Engineer: The site on our target, a DUF2384 domain-containing protein from Pseudomonas, mixes charged and nonpolar side chains on a largely helical surface. How can an antibody Fv cover the greasy parts without burying charges unpaired?

The target sequence: MDSKQNHGQESMAVELIQRQAELVFGNKAKADHWLSQPTVEAGDCSRLQMAHSRVGYEAVKAELDRLGHGFAC

The starting Fv: VH: QVQLVQSGAEVKKPGASVKVSCKASGYTSRRDVVNWMRQAPGQGLEWMGWIYPGFGSTTYADKFQGRVTFTLDTSISTAYMELSRLRSDDTAVYYCARFDDTEEPQTHYWGQGTLVTVSS VL: DVVMTQSPLSLPVTLGQPASISCRSSQSPNSNSLFLDFHWYLQKPGQSPQLLIYLVSNLYSGVPDRFSGSGSGTDFTLKISRVEAEDVGVYYCMQGVLSLDTFGQGTKLEIK

Modelled complex:
Amino acid sequence: MDSKQNHGQESMAVELIQRQAELVFGNKAKADHWLSQPTVEAGDCSRLQMAHSRVGYEAVKAELDRLGHGFAC
Amino acid sequence: QVQLVQSGAEVKKPGASVKVSCKASGYTSRRDVVNWMRQAPGQGLEWMGWIYPGFGSTTYADKFQGRVTFTLDTSISTAYMELSRLRSDDTAVYYCARFDDTEEPQTHYWGQGTLVTVSS
Amino acid sequence: DVVMTQSPLSLPVTLGQPASISCRSSQSPNSNSLFLDFHWYLQKPGQSPQLLIYLVSNLYSGVPDRFSGSGSGTDFTLKISRVEAEDVGVYYCMQGVLSLDTFGQGTKLEIK
């Protein structure tokens, strides 16, 4: 999650996941919603929160890769 | 506190397959990453890959790609590693380990190891 | 593939003396890794490996503060300020790059 401007920077991994989700869903608001929702699959953390670690990032990226091949709104 | 209990030792012939189970007892998180490693007698640790229980995403080390499959049965908190077309140099102790990748301090638990012996 | 090279592979140490173990990643200077997951593990005789240090320099719960980790880029170091008998075992570095994890060959620490 993006921290306050003076205390942190958005990680490259989070930006890449956001951009990939925008491409997959075709809509920034829908992508942001999907990334920010707590989920049981992610242990009640959001996917965006997962993307702050290497393994979490790779897991979310793999999910988006899969969705990008067959997603329909 | 989590304990990982692996299935018992196995003796296999070359060309066979082996499936090792790794059952978590106690509280577990869907955020735990399940890693698989092996250690041949007198040798160092070798990473085989991981599976993320929350999504079922897998990654396999190149050396094992095409021969190894990781699966989960979340209803019984058990992860599985299946290695096919076994060779004598697959003789090793196989370990599962669960890491929580979302928080610090990180949670790290290893199974007791499963000896797989491949001999003709 | 990333190769992790540990040095030394065998480390006999006198009780109470310091010890230092190096680990070098073969990762290209052109690596585009988004994360640097680097950890140290100890495998005591007859036991499963256990985590000592995570994310380069953080001591895992219960690890004595005589252990320390440092490093950056491709070069990492584990130090023990005063070796005790319970420190005997094989030390492994491990690095995560992209979706892959790689262990070093191990350093066997023994009391001489």

Analyst: Both the complexes and the binding outcomes here are computed, not measured. Numbering runs sequentially along each chain.

Engineer: What happens with heavy-chain W50K and light-chain D37Q?

Analyst: The pair is predicted to be neutral, so the starting design stays. The lysine trades tryptophan's packing against target V55 for a salt bridge to target E58. The glutamine still touches target R54 but loses aspartate's salt bridge, and the pose shifts. One charge pair may offset the other.

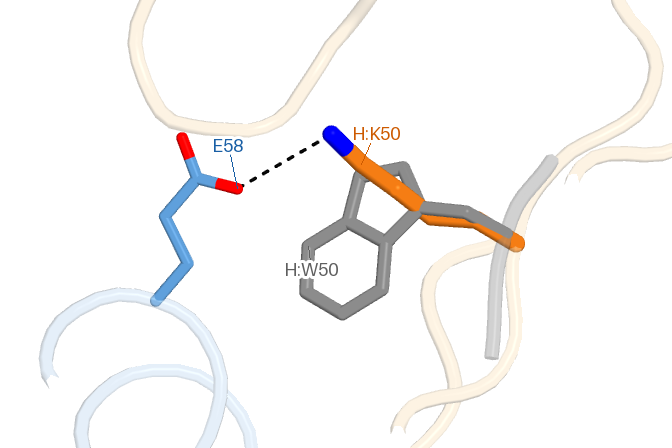
Heavy-chain W50K near target E58, with the old binder overlaid on the new pose: old side chain gray, new orange, target blue. The close-ups each come from a single predicted structure, whose polar contacts are dashed; some don't hold up in repeat predictions, and the text doesn't count them.

Engineer: And heavy-chain F55N with D101Y?

Analyst: Computed binding goes down. The phenylalanine lay against target E41, R47, M50, A59 and E63, while the aspartate's backbone hydrogen-bonded to target S53. The variant has no reliable pose, but polar asparagine may cover that partly nonpolar patch poorly.

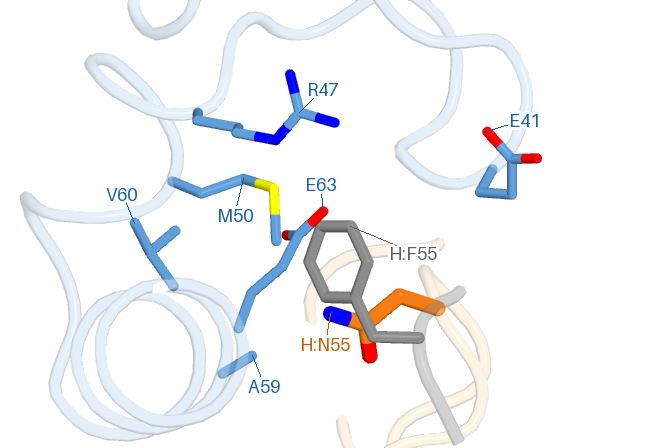
Heavy-chain F55N near target R47, M50 and A59.

Engineer: Heavy-chain V33D and light-chain V97E?

Analyst: Predicted binding is weaker. The heavy-chain valine touched target V55, and the light-chain one grazed target R54. The new contacts are uncertain, though placing a carboxylate beside nonpolar V55 is plausibly costly.

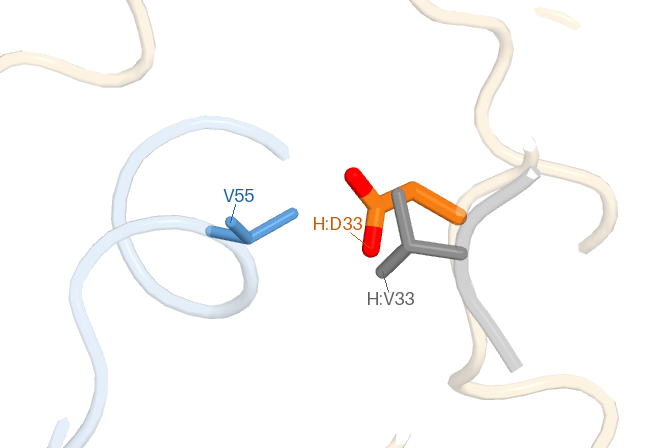
Heavy-chain V33D beside target V55, overlaid on the earlier pose.

Engineer: What about heavy-chain R30Y, Y52G and G54A, plus light-chain S99K?

Analyst: That variant ranks lower and cannot be placed reliably. Glycine removes the ring that covered target M50, V55 and A59. That is a plausible cost, but the arginine against target V40 and E41 and the serine against target E58 are also replaced.

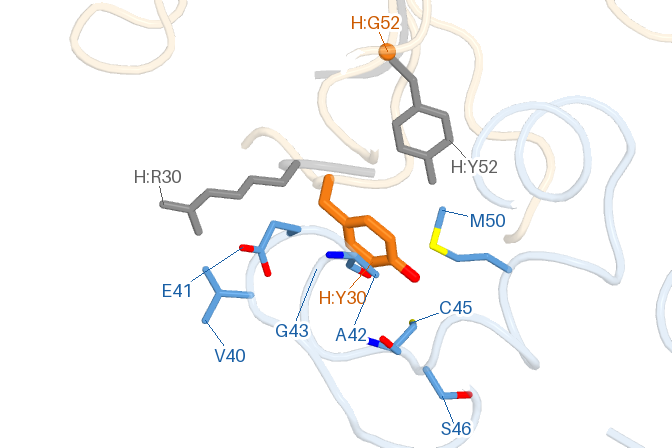
Heavy-chain R30Y and Y52G near target E41 and M50, overlaid on the earlier pose.

Engineer: Heavy-chain R30P and S57A, with light-chain L34P and G96A?

Analyst: Together they are predicted to be deleterious. The leucine covered target M12, A13, L16 and Y57, while the serine and glycine only brushed target A59 and R54, respectively. With four changes and no dependable pose, the cause stays open.

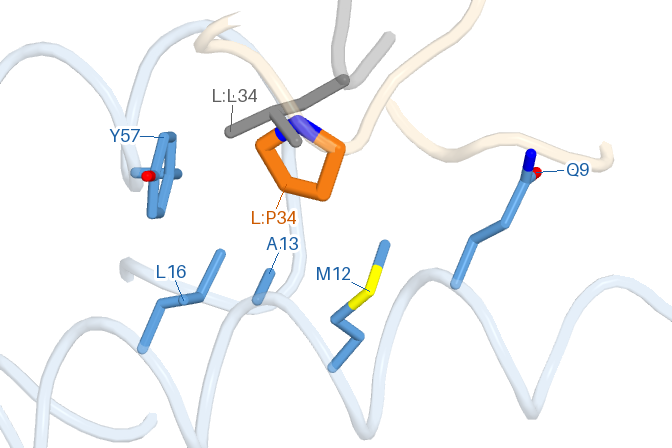
Light-chain L34P near target M12, A13, L16 and Y57.

Engineer: How do heavy-chain R30S, R31G, Y52R and S57G fare?

Analyst: They rank lower, and the pose is uncertain. The original arginines touched target V40, E41 and C45. Shortening them may give up that packing, and the new arginine brings charge where tyrosine met nonpolar surface.

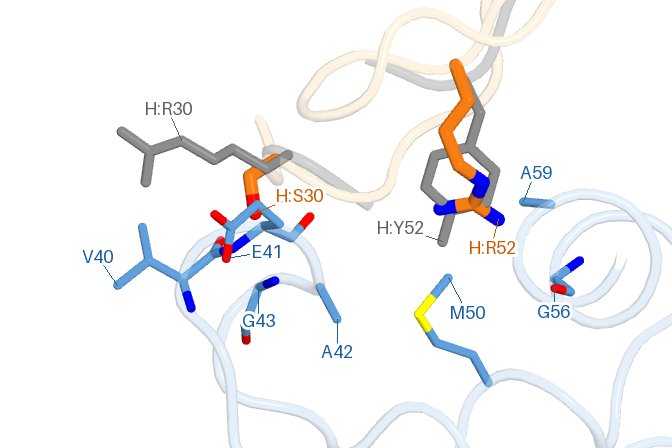
Heavy-chain Y52R and R30S near target E41, M50 and A59, overlaid on the earlier pose.

Engineer: Heavy-chain R30Q with light-chain D37G?

Analyst: This variant is predicted to bind more weakly. Its contacts are unresolved, but glycine can keep neither aspartate's salt bridge to target R54 nor the side-chain packing that glutamine preserved. R30Q may contribute too.

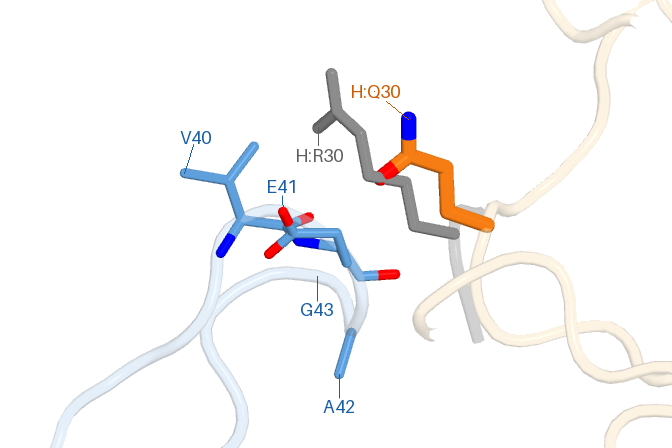
Heavy-chain R30Q near target V40 and E41.

Engineer: Heavy-chain Y52I and light-chain G96D?

Analyst: Computed binding drops, with no trustworthy pose. Branched isoleucine may not replace a flat ring over target V55 and A59. An acid near target R54 sounds attractive, but the glycine's position may lack room for it.

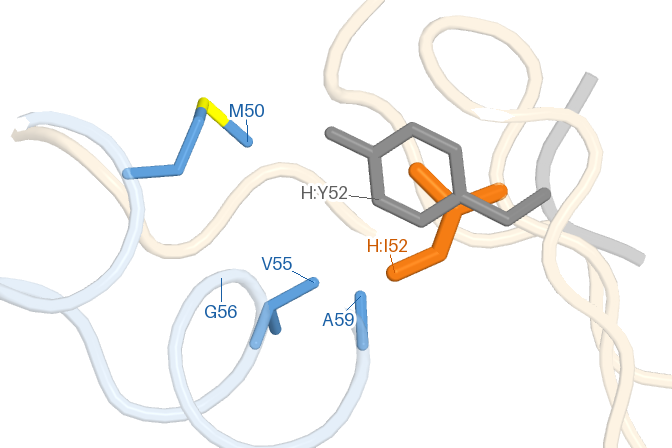
Heavy-chain Y52I near target M50, V55 and A59.

Engineer: What of heavy-chain R31S and S57R, with light-chain L100P and D101G?

Analyst: Predicted binding weakens, so the start remains the best design so far. Light-chain D101 supplied another salt bridge to target R54, which glycine cannot make. That loss is only a suspect, since the changes come together and the new geometry is unclear.

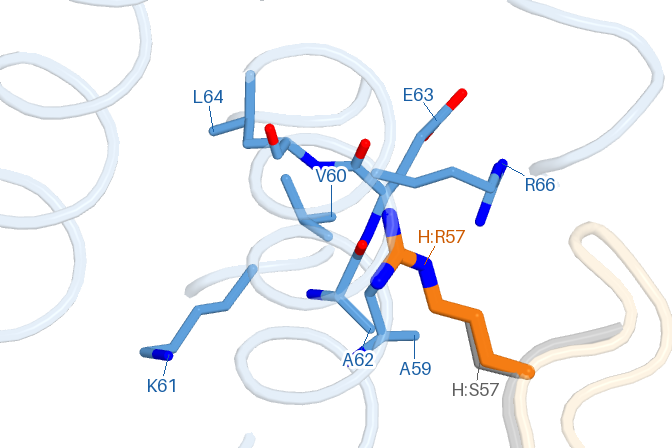
Heavy-chain S57R near target A59, E63 and R66, overlaid on the earlier pose.

Engineer: Heavy-chain R31K and light-chain L98Y?

Analyst: The variant ranks about level and is not kept. Lysine retains target C45 and adds M50, while heavy-chain F55 loses target E63. Light-chain position 98 hydrogen-bonds to target R54 through its backbone, probably explaining why the bond survives a new side chain.

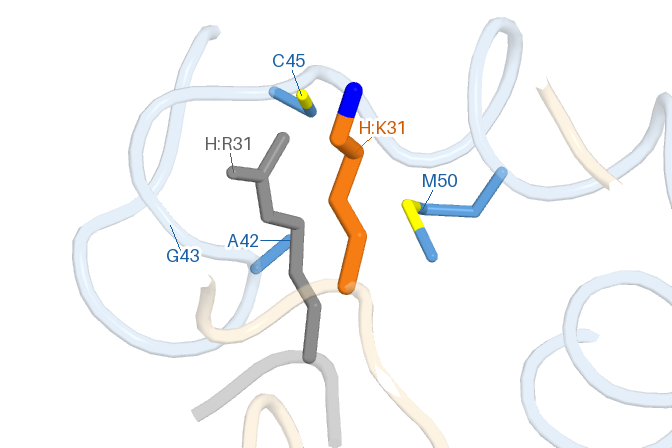
Heavy-chain R31K near target C45 and M50.

Engineer: Heavy-chain F55L with light-chain D37E?

Analyst: Predicted binding is stronger, making this the best design so far. Leucine keeps target R47, M50 and A59, leaves acidic E41 and E63, and reaches V60, arguably a better match for a hydrocarbon. The longer glutamate preserves the salt bridge to target R54.

Elsewhere, heavy-chain R31 gains contact with target M50 and a hydrogen bond to target S53, and the light-chain L100 backbone bonds to target R54. Neither change can be credited alone, and both carry forward.

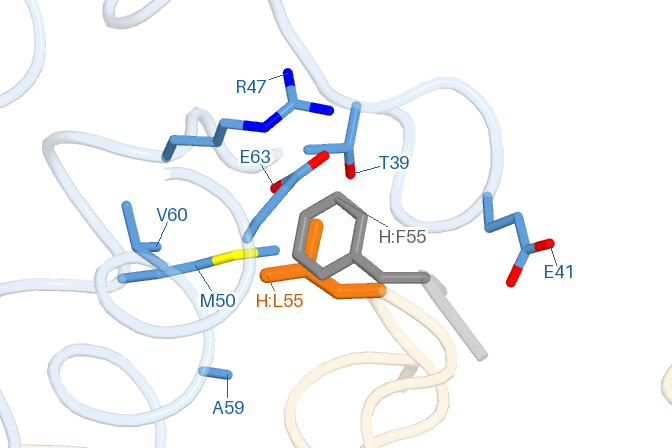
Heavy-chain F55L near target R47, M50, A59 and V60.

Engineer: From there, light-chain F35D and N58H?

Analyst: Computed binding falls sharply, and no pose is reliable. The phenylalanine spanned target E10, A13, H52, S53, R54 and Y57, whereas the asparagine had no consistent contact. Swapping that broad ring for a small acid is the likelier cause.

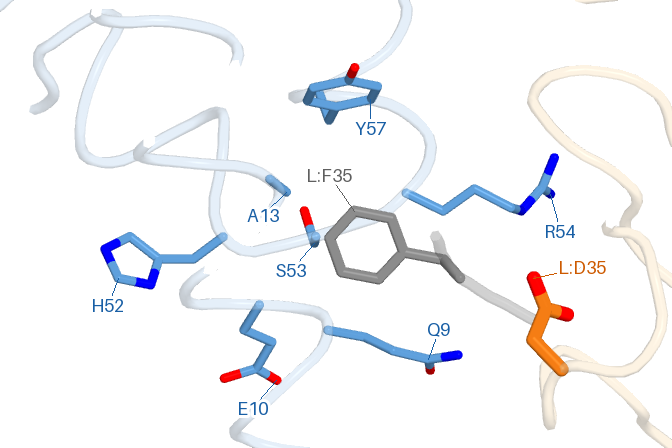
Light-chain F35D near target A13, R54 and Y57, overlaid on the earlier pose.

Engineer: Heavy-chain S57T and light-chain L55K?

Analyst: The pair ranks lower. Threonine touches target A59 as serine did, and lysine just reaches target E10, where leucine had no stable partner. Light-chain E37 loses its salt bridge to target R54, perhaps because the new positive charge competes. Heavy-chain R31 also leaves target M50, and light-chain S99 leaves target E58.

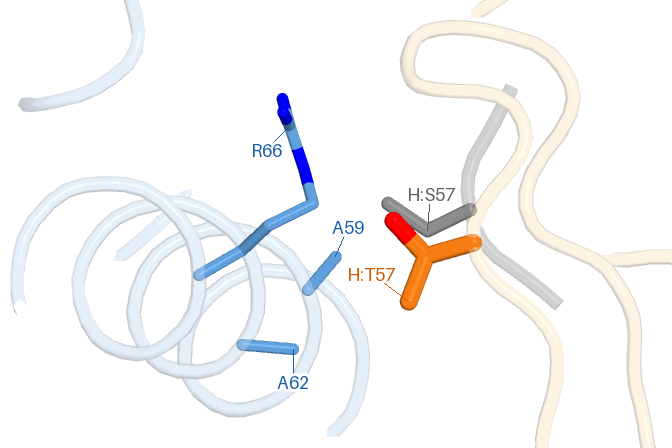
Heavy-chain S57T near target A59, A62 and R66.

Engineer: Light-chain G96F with L98Y?

Analyst: It is predicted to bind far more weakly, and its placement is uncertain. L98Y was tolerated in an earlier pair, so suspicion falls on phenylalanine, which may crowd target R54 where glycine only skimmed it.

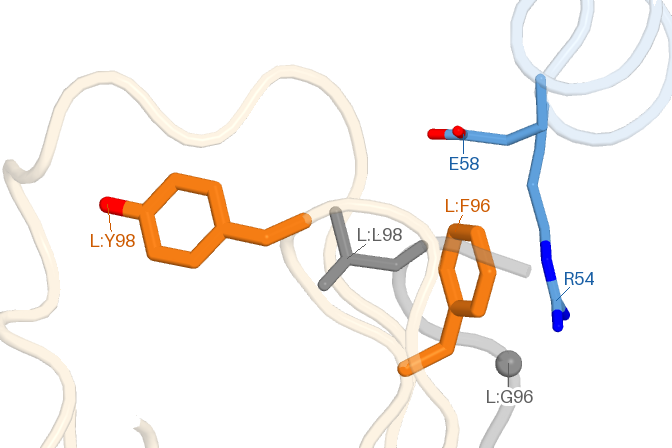
Light-chain G96F and L98Y near target R54 and E58.

Engineer: Heavy-chain G54A and light-chain L98G?

Analyst: These are predicted to be beneficial, and both are kept. Alanine rests against target M50, which glycine merely grazed, so its methyl may fill a small gap. Light-chain G98 retains the backbone bond to target R54, although light-chain L100 loses its own. Either change could drive the gain.

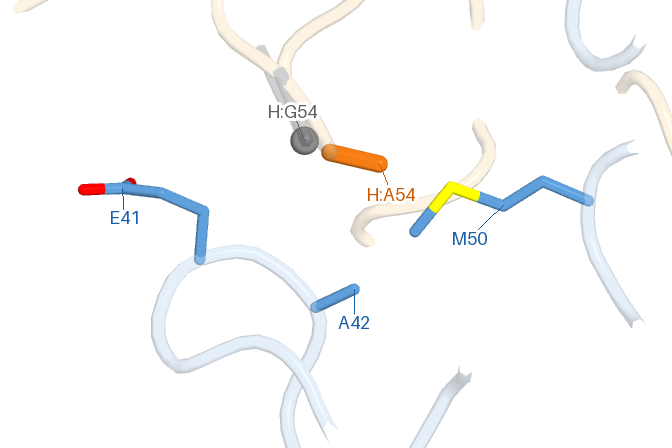
Heavy-chain G54A near target E41, A42 and M50.

Engineer: What about heavy-chain R30P and V33A, plus light-chain L34P and L100T?

Analyst: Computed binding goes up, and all four join the best design so far. Heavy-chain P30 gives up a hydrogen bond to target E41's backbone but lies against E41 and A42. Alanine keeps target V55, light-chain P34 keeps the patch around target L16 without leucine's backbone bond to Q9, and threonine stays marginal at target R54.

Heavy-chain W50 gains target R54, while heavy-chain D101 loses target S53 and V55. These contacts don't readily explain the gain, though the prolines may stiffen their loops. Both appeared in a lower-ranking variant, so a combination's result need not apply to each member.

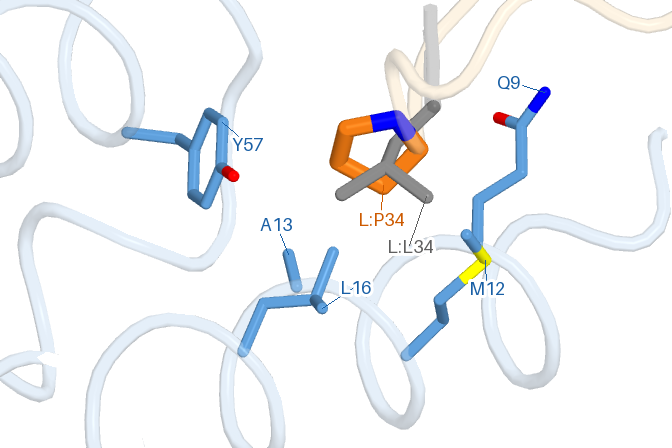
Light-chain L34P near target Q9, M12, L16 and Y57.

Engineer: Light-chain S33V and S99A?

Analyst: Predicted binding is about unchanged, and neither is kept. Position 33 swaps a glancing contact with target E58 for one with M12. Alanine meets target E58 as serine did, suggesting the hydroxyl is dispensable.

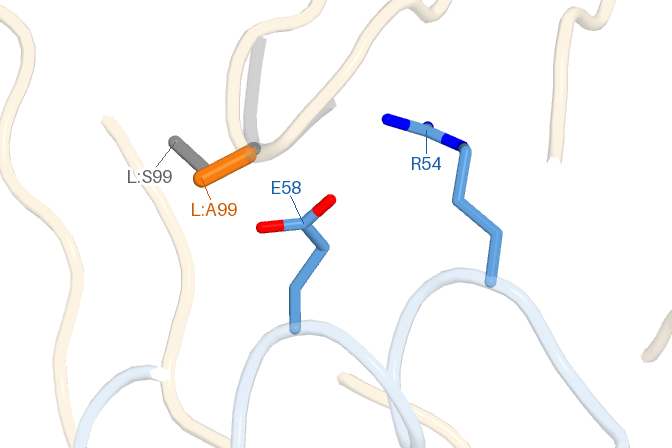
Light-chain S99A near target R54 and E58.

Engineer: And light-chain S33V with L36V?

Analyst: That pair is predicted to be neutral and is not adopted. Both positions remain peripheral, brushing target M12 and Q9. Heavy-chain Y52 gains target M50 and the light-chain T100 backbone bonds to target R54, without evident benefit.

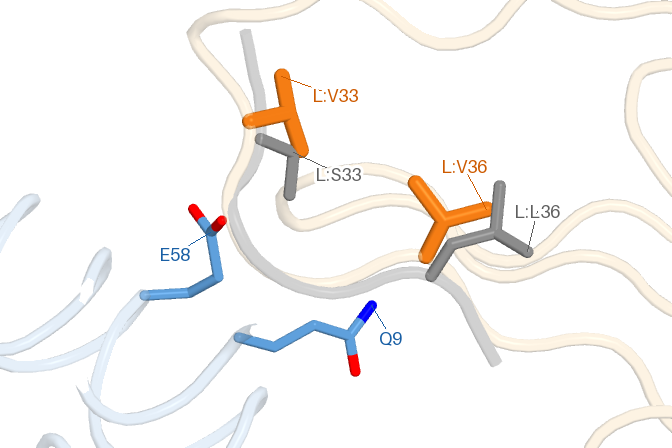
Light-chain S33V and L36V near target Q9 and E58.

Engineer: Which design ranks highest overall?

Analyst: The one with heavy-chain R30P, V33A, G54A and F55L, and light-chain L34P, D37E, L98G and L100T. It is predicted to bind far more tightly than the start, with a confidently modelled interface.

Its sequence: VH: QVQLVQSGAEVKKPGASVKVSCKASGYTSPRDAVNWMRQAPGQGLEWMGWIYPALGSTTYADKFQGRVTFTLDTSISTAYMELSRLRSDDTAVYYCARFDDTEEPQTHYWGQGTLVTVSS VL: DVVMTQSPLSLPVTLGQPASISCRSSQSPNSNSPFLEFHWYLQKPGQSPQLLIYLVSNLYSGVPDRFSGSGSGTDFTLKISRVEAEDVGVYYCMQGVGSTDTFGQGTKLEIK

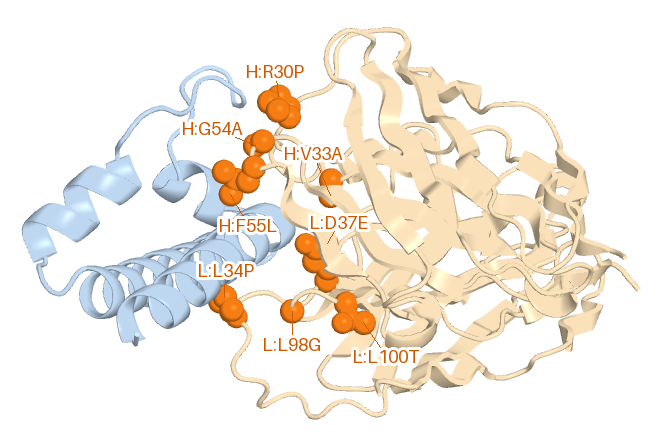
The final complex, target pale blue and binder pale orange, with side chains that differ from the start as orange spheres.

Engineer: So what does this target want from a binder?

Analyst: The predictions favor surrounding target R54 with acids at light-chain 37 and 101 and a backbone hydrogen bond from light-chain 98. They favor aromatic rings at light-chain 35, across target A13 and Y57, and heavy-chain 52, over target V55 and A59. Compact nonpolar residues suit the rest: heavy-chain A54 and L55 at target M50, heavy-chain A33 at target V55, and prolines at heavy-chain 30 and light-chain 34.

They disfavor removing those rings, cutting those acids to glycine, enlarging light-chain G96, or placing aspartate at heavy-chain 33 or asparagine at heavy-chain 55. Every variant combines changes, so each positional preference remains an inference.